# Recognizing a charged and aromatic surface on a bacterial nuclease

A protein surface that mixes exposed hydrophobic groups with charged side chains sets a binder two tasks at once. It must cover the nonpolar patches, and it must leave each nearby charge either solvated or suitably paired. The bacterial putative pre-16S rRNA nuclease presents such a surface, approached here by a 63-residue minibinder of two helices.

Target sequence: MRYLGLDFGLKRIGLAKSDPSGLIAQFYKTIYVSRNQEKIFSELSTIVDAEKIEAIVIGLPYHMNGEKGEKGQMAESFGEKLKDYISIPVFYEDERLTTVSAERILIEGNMSRKKRRDKIDSLAATFILQKYLDRKKIKMCYNS

Starting binder sequence: RSEEEEIIEEIRRRIFIMIKRFYEELKEDGDDDDEEIYKILKKYAREYFEELLKLILEIRRKQ

All structures here are computed, so every effect on binding is a prediction rather than a measurement.

In the starting model, binder Met18, Ile19 and Phe22 gather around target Phe127, Leu123 and Phe27. Aspartates in and beside the binder's loop pair with target Arg116, while the far ends of its helices lie against target Ile138, Cys141 and Tyr142. Mutations are always in the binder, and each mutant is made from, and compared with, the best design so far.

## The central patch and the first helix

Met18Val + Tyr48Asp is a far poorer predicted binder than the starting design. Originally, Met18 rests on target Phe127, and Tyr48 hydrogen-bonds to target Asp134 and the backbone of target Gln130. The mutant cannot be placed reliably on the target. Valine may be too short, and aspartate may repel target Asp134, but the two effects cannot be separated.

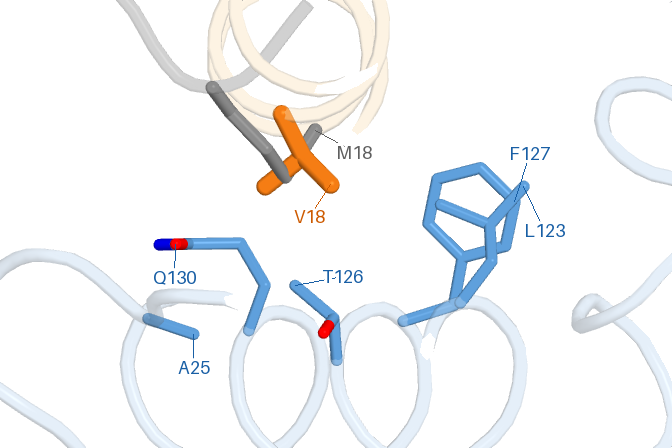
Met18Val is shown near target Leu123, Phe127 and Gln130, with the old side chain gray, the new one orange and target residues blue. Dashes in these pictures mark polar contacts in a single prediction; a bond that most other predictions lack is treated as absent in the text.

Glu10Ile + Lys27Thr scores below the starting design. Glu10 forms a salt bridge with target Lys137, which isoleucine only grazes, and binder position 27 has no lasting contact in either form. The distant bridges from binder Asp31 and Asp34 to target Arg116 also disappear, so lost charge pairing is a plausible cause, despite a new bridge from binder Glu51 to target Lys131.

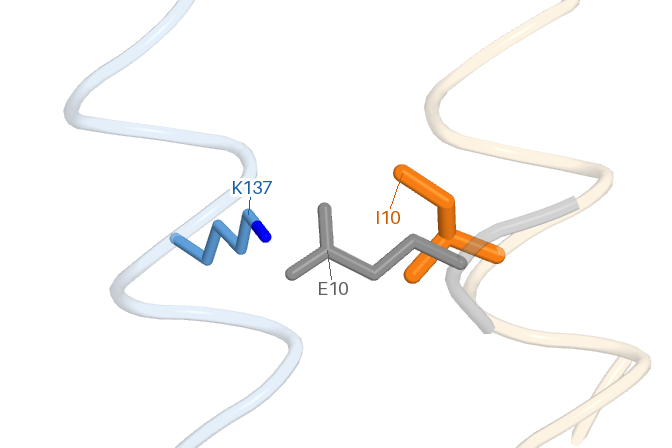
Glu10Ile is shown beside target Lys137.

Asp29Glu on its own gives a poorer predicted binder. Asp29 has no persistent target partner at this stage, and the mutant has no well-defined binding position. The contacts do not explain why one extra methylene group matters.

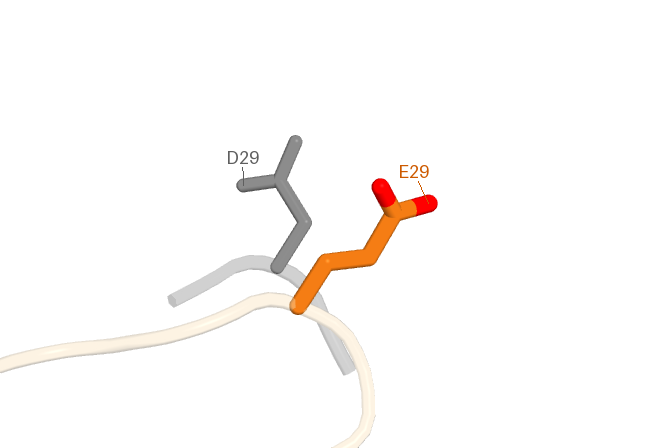
Asp29Glu is shown with no target residue close enough to be drawn.

## The second helix and its neighbors

Leu52Met + Ile59Glu scores above the starting design and becomes the best design so far. Leu52 lies against target Asp134, whereas methionine meets target Ile138, a more natural partner for a nonpolar chain. Glu59 keeps the contact of isoleucine with target Tyr142 and also touches target Ile138. Better coverage of this hydrophobic patch may explain the gain, though neither mutation is tested alone.

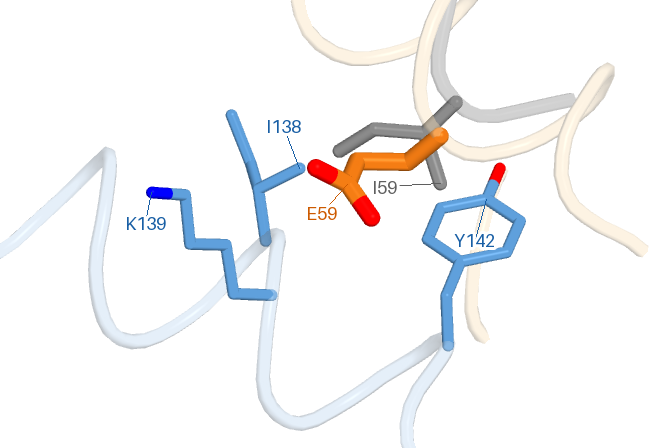
Ile59Glu is shown with target Ile138, Lys139 and Tyr142.

With Glu25Lys + Glu59Pro + Arg60Lys, the design scores far below the best so far. Beforehand, Glu25 makes a backbone hydrogen bond to target Lys119, and Glu59 and Arg60 both lean on target Tyr142. No dependable complex emerges for the mutant. Proline may disrupt the second helix, and lysine at binder position 25 brings positive charge toward an already basic region.

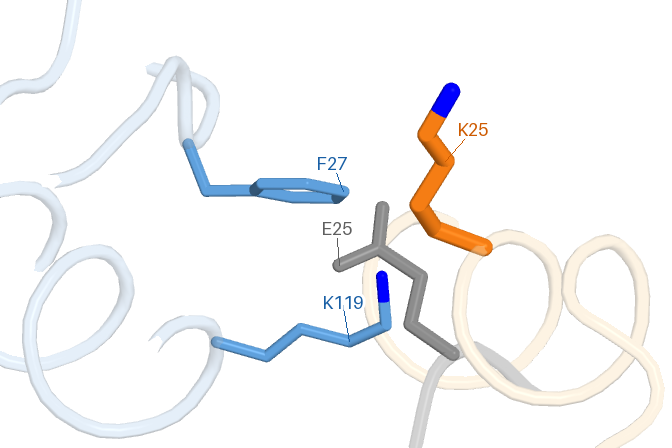
Glu25Lys is shown with target Phe27 and Lys119.

Glu36Asp makes a better predicted binder and is carried forward. Glutamate only brushes target Glu108 and Gly109, and the shorter aspartate has no regular contact in this model. Withdrawing a carboxylate from target Glu108 could ease repulsion, but no new contact accounts for the improvement.

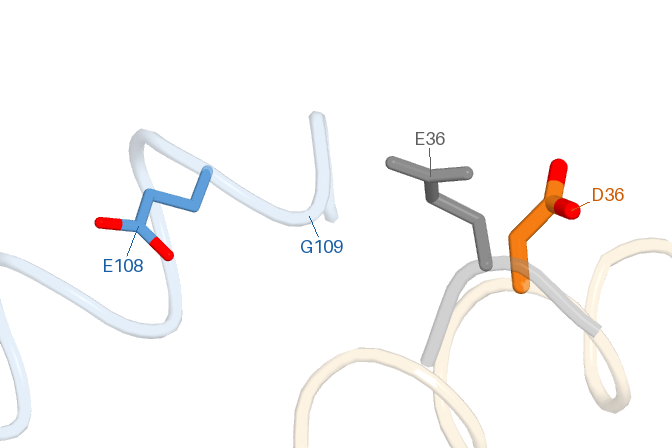
Glu36Asp is shown near target Glu108 and Gly109.

Ile40Val + Tyr44Phe + Tyr48His + Glu51Asp scores above the best design so far, and all four mutations are kept. Where Ile40 hardly reaches the target, valine settles against target Ile105, Met111 and Phe127. Phe44 gives up the hydrogen bonds of tyrosine to target Arg104 and Glu108 but gains target Phe127. His48 preserves the hydrogen bond to target Asp134, and Asp51 replaces a marginal contact with hydrogen bonds to target Thr99 and the backbone of target Val100. The helix appears to reseat itself on nonpolar surface, a gain that belongs to the set as a whole.

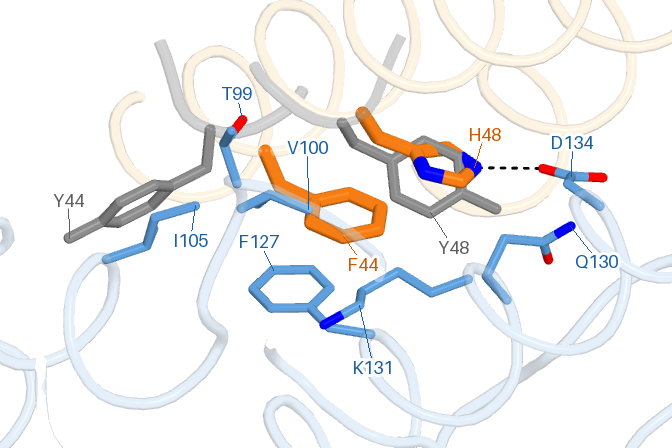
Tyr44Phe and Tyr48His are shown with target Val100, Ile105, Phe127, Lys131 and Asp134.

## The core around target Phe127 and its borders

Met18Thr + Leu26Asp + Leu41Thr + Ile56Leu is a far poorer predicted binder. In the parent design, Met18 and Leu41 both cover target Phe127, Ile56 meets target Ile138 and Tyr142, and Leu26 just reaches target Lys119. The mutant's placement is too uncertain to yield contacts. Replacing hydrophobic residues with small polar ones probably erodes the core and may also destabilize the helices.

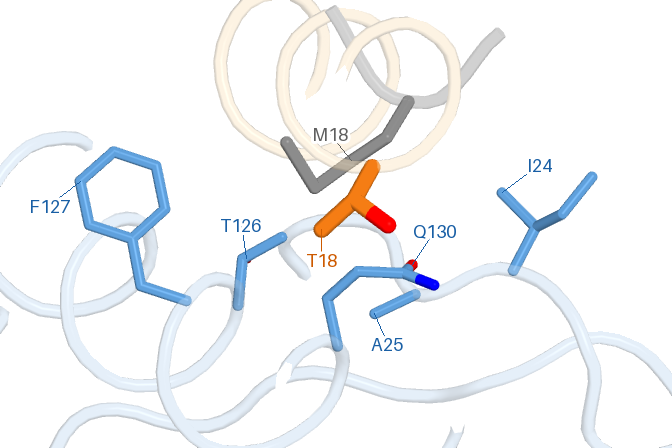
Met18Thr, with the mutant laid onto the earlier design's pose, is shown near target Thr126, Phe127 and Gln130.

Gly30Asp + Leu41Phe + Phe44Met yields a better predicted binder, which becomes the best design so far. Phe41 retains the contact of leucine with target Phe127 and adds target Leu123. Met44 converges on the same pair, leaving target Val100, Ile105 and Lys131. A ring and a flexible thioether may fit this patch well together. Position 30 stays clear of the target, although its new negative charge could complement the basic region, where binder Asp34 now pairs with target Lys119.

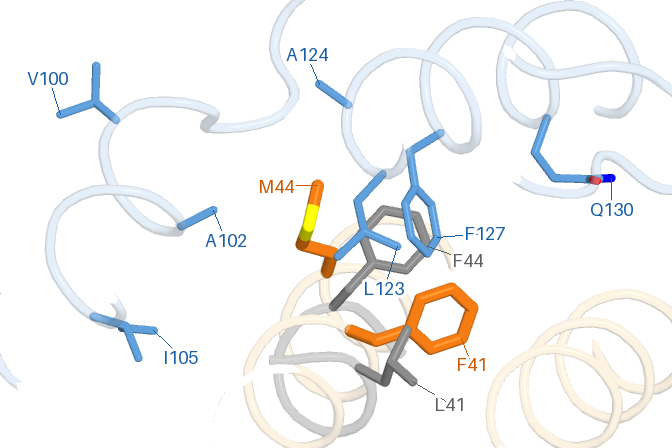
Phe44Met and Leu41Phe are shown with target Val100, Ile105, Leu123 and Phe127.

Arg21Asp + Glu35Arg + Ile37Leu scores about level with the best design so far and is not retained. Both charge reversals fall at positions with little or no target contact. Ile37 touches target Met111, Arg116 and Lys119, while leucine touches target Lys119 and Ile120, apparently an even exchange.

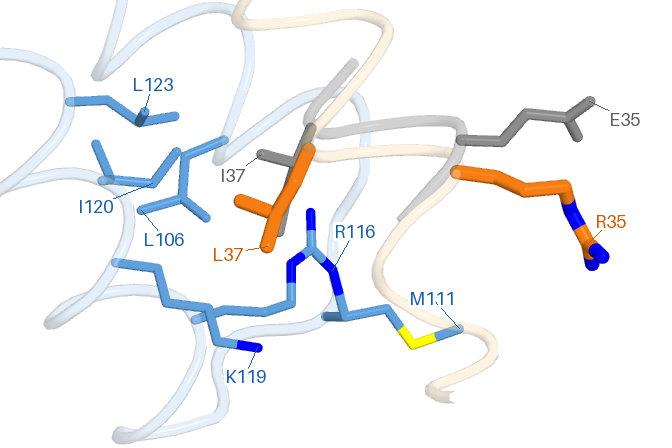
Ile37Leu and Glu35Arg are shown with target Met111, Arg116, Lys119 and Ile120.

Combining Arg14Asn + Met18Phe + Asp36Ser produces a far poorer predicted binder. Arg14 stretches across target Leu23, Ile24 and Lys137 and forms a salt bridge with target Asp134; asparagine keeps only target Ile24. Phe18 still meets target Phe127 but trades target Gln130 for Thr126, and Ser36 loosens the contact with target Met111. Loss of the arginine is an attractive explanation, although a rigid ring at position 18 may also fit badly.

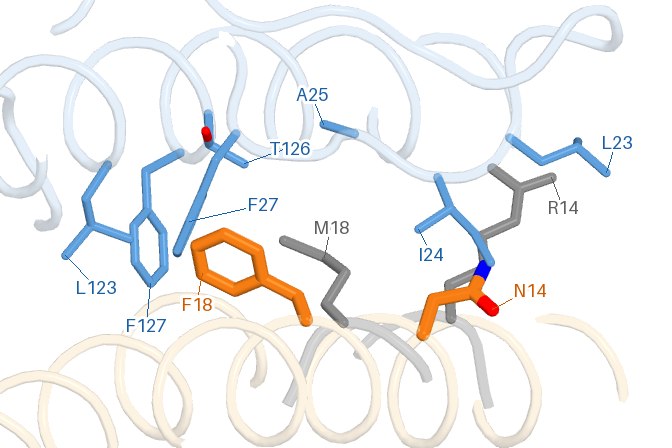
Met18Phe and Arg14Asn are shown with target Leu23, Ile24, Thr126 and Phe127.

Ala45Arg + Glu47Gln + Gln63Ala scores far below the best design so far. Ala45 sits against target Phe127, a contact that arginine fails to keep and that binder Phe41 loses too. Ala63 gives up the hold of glutamine on target Tyr142, while position 47 gains a contact with target Val100. A long, charged side chain probably cannot occupy the small space that alanine fills in the core.

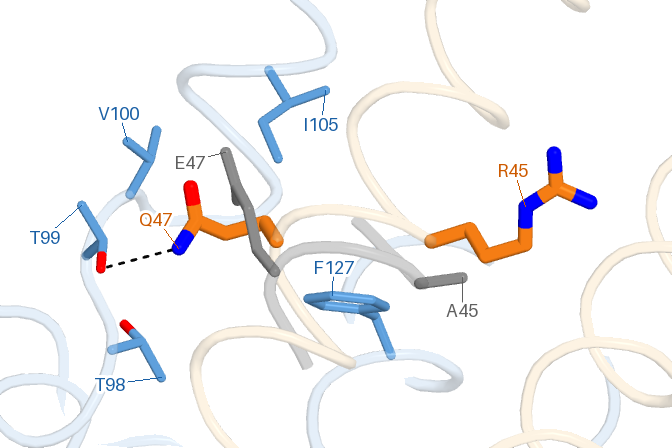
Glu47Gln and Ala45Arg are shown with target Val100, Ile105 and Phe127.

## The flanks at target Tyr142 and Phe27

Glu3Leu leaves predicted binding about the same and is not adopted. Glutamate has no settled partner, whereas leucine reaches target Cys141 and Tyr142. However, binder Glu4 loses its hydrogen bond to target Tyr142 and binder Ile11 leaves target Ile138, so gains and losses may cancel.

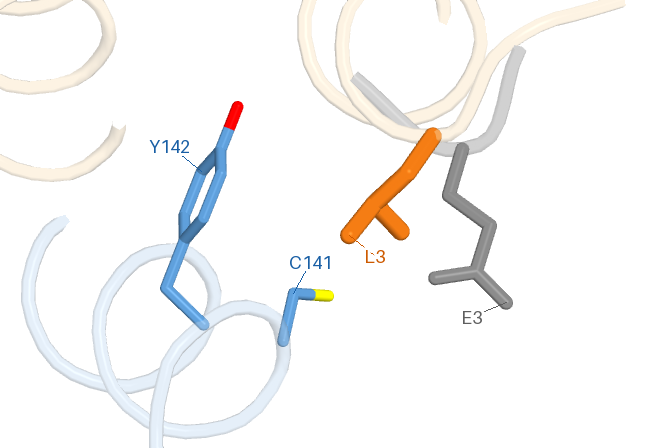
Glu3Leu is shown beside target Cys141 and Tyr142.

Glu25Asn scores on a par with the best design so far, which stays unchanged. Both side chains lie against target Phe27, suggesting that this contact does not need a negative charge.

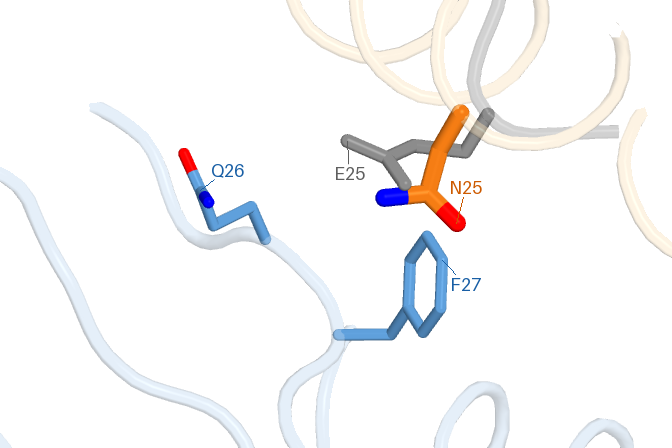
Glu25Asn is shown with target Gln26 and Phe27.

The mutant Arg21Ile + Asp29Tyr + Met52Phe is a far poorer predicted binder. By this stage Asp29 forms a salt bridge with target Lys119, which tyrosine can touch but cannot neutralize. Phe52 keeps target Asp134 and Ile138 but loses target Arg135, and position 21 remains peripheral. Binder Ile7, Ile11 and Ile17 each lose a contact, so the bulkier residues may displace the first helix.

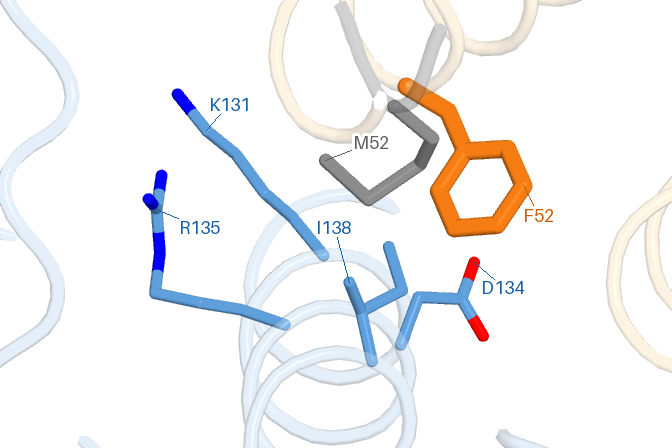
Met52Phe is shown with target Lys131, Asp134, Arg135 and Ile138.

## The acidic loop and the helix ends

Phe22Trp + Asp33Ser + Gln63Leu scores below the best design so far. Tryptophan keeps target Phe27 but loses target Leu123. Ser33 offers target Arg116 a hydrogen bond in place of a salt bridge, and Leu63 no longer holds target Tyr142. Any of these losses could contribute.

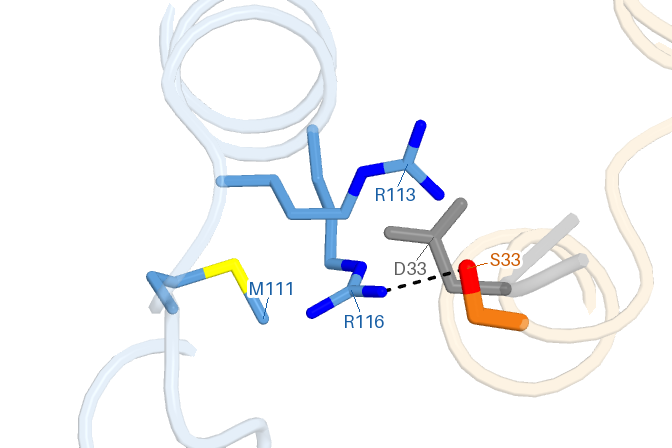
Asp33Ser is shown with target Met111, Arg113 and Arg116.

Ile7Leu + Asp31Glu + Val40Ile + Leu55Ile is about as good a predicted binder as its parent and is not kept. Leu7 adds target Lys137 and Ile138 to its contacts, Ile40 adds target Met111 and Ile120, and Ile55 retains the partners of leucine. Glu31 loses the salt bridge to target Lys119. The aliphatic swaps seem tolerated, but the broader contact brings no net gain.

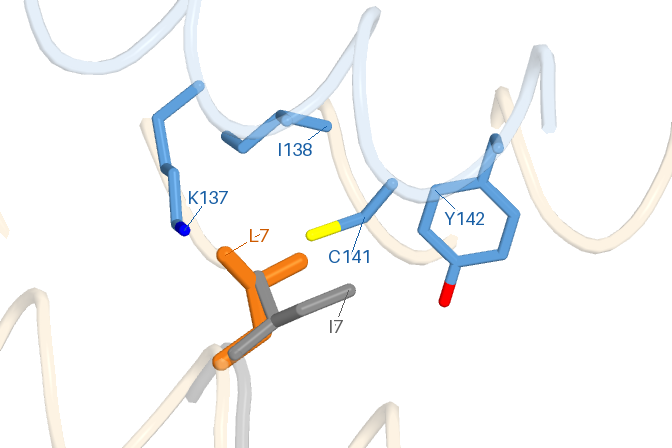
Ile7Leu is shown with target Lys137, Ile138, Cys141 and Tyr142.

Asp31Glu alone scores about the same as the best design so far, so aspartate stays. Its salt bridge to target Lys119 again gives way to glancing contact with target Lys115 and Lys119. The bridge may be dispensable because binder Asp29 and Asp34 also pair with target Lys119.

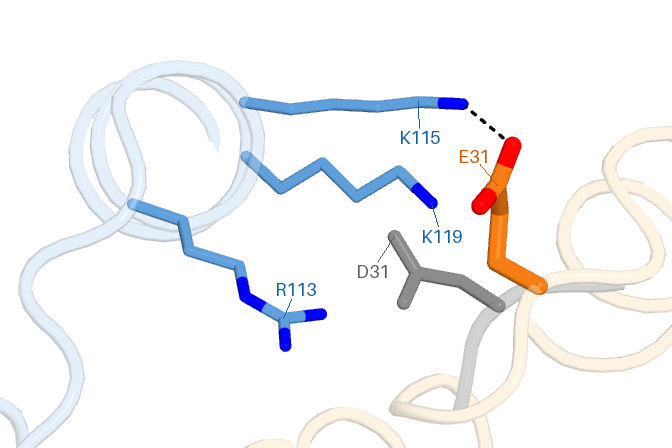
Asp31Glu is shown near target Arg113, Lys115 and Lys119.

## The interface as a whole

The best design overall is a far better predicted binder than the start, and its interface is modeled with confidence. It carries Gly30Asp + Glu36Asp + Ile40Val + Leu41Phe + Tyr44Met + Tyr48His + Glu51Asp + Leu52Met + Ile59Glu.

Final binder sequence: RSEEEEIIEEIRRRIFIMIKRFYEELKEDDDDDDEDIYKVFKKMAREHFEDMLKLILEERRKQ

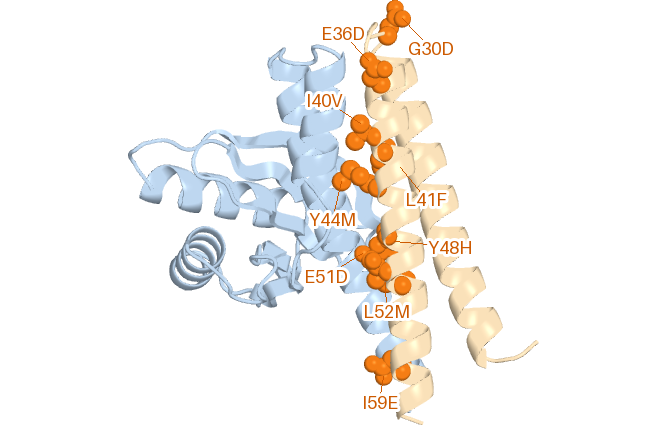
The whole final complex is shown with the target pale blue, the binder pale orange and the side chains that differ from the start as orange spheres.

The predictions favor a hydrophobic core over target Leu123 and Phe127, built from binder Met18, Phe22, Phe41 and Met44, with a small residue at position 45. Beside it, they favor partners for target Asp134: arginine at binder position 14 and a hydrogen-bonding ring, histidine or tyrosine, at 48. Target Ile138 and Tyr142 are covered by aliphatic or methionine side chains at binder positions 7, 11, 52, 55 and 56, with Glu59 and a hydrogen-bonding Gln63 at the edge. Around the loop, the favored designs present a cluster of acids to target Arg116 and Lys119.

Because most mutations come in groups, the cautions about single positions are inferences. The predictions disfavor designs that replace binder Met18, Arg14 or Asp29, put polar or charged residues into the core, set an acid against target Asp134, or introduce a bulky ring at binder position 52 or proline into the second helix. They tolerate the single changes Glu3Leu, Glu25Asn and Asp31Glu at the rim, but show no reward for simply adding contacts there.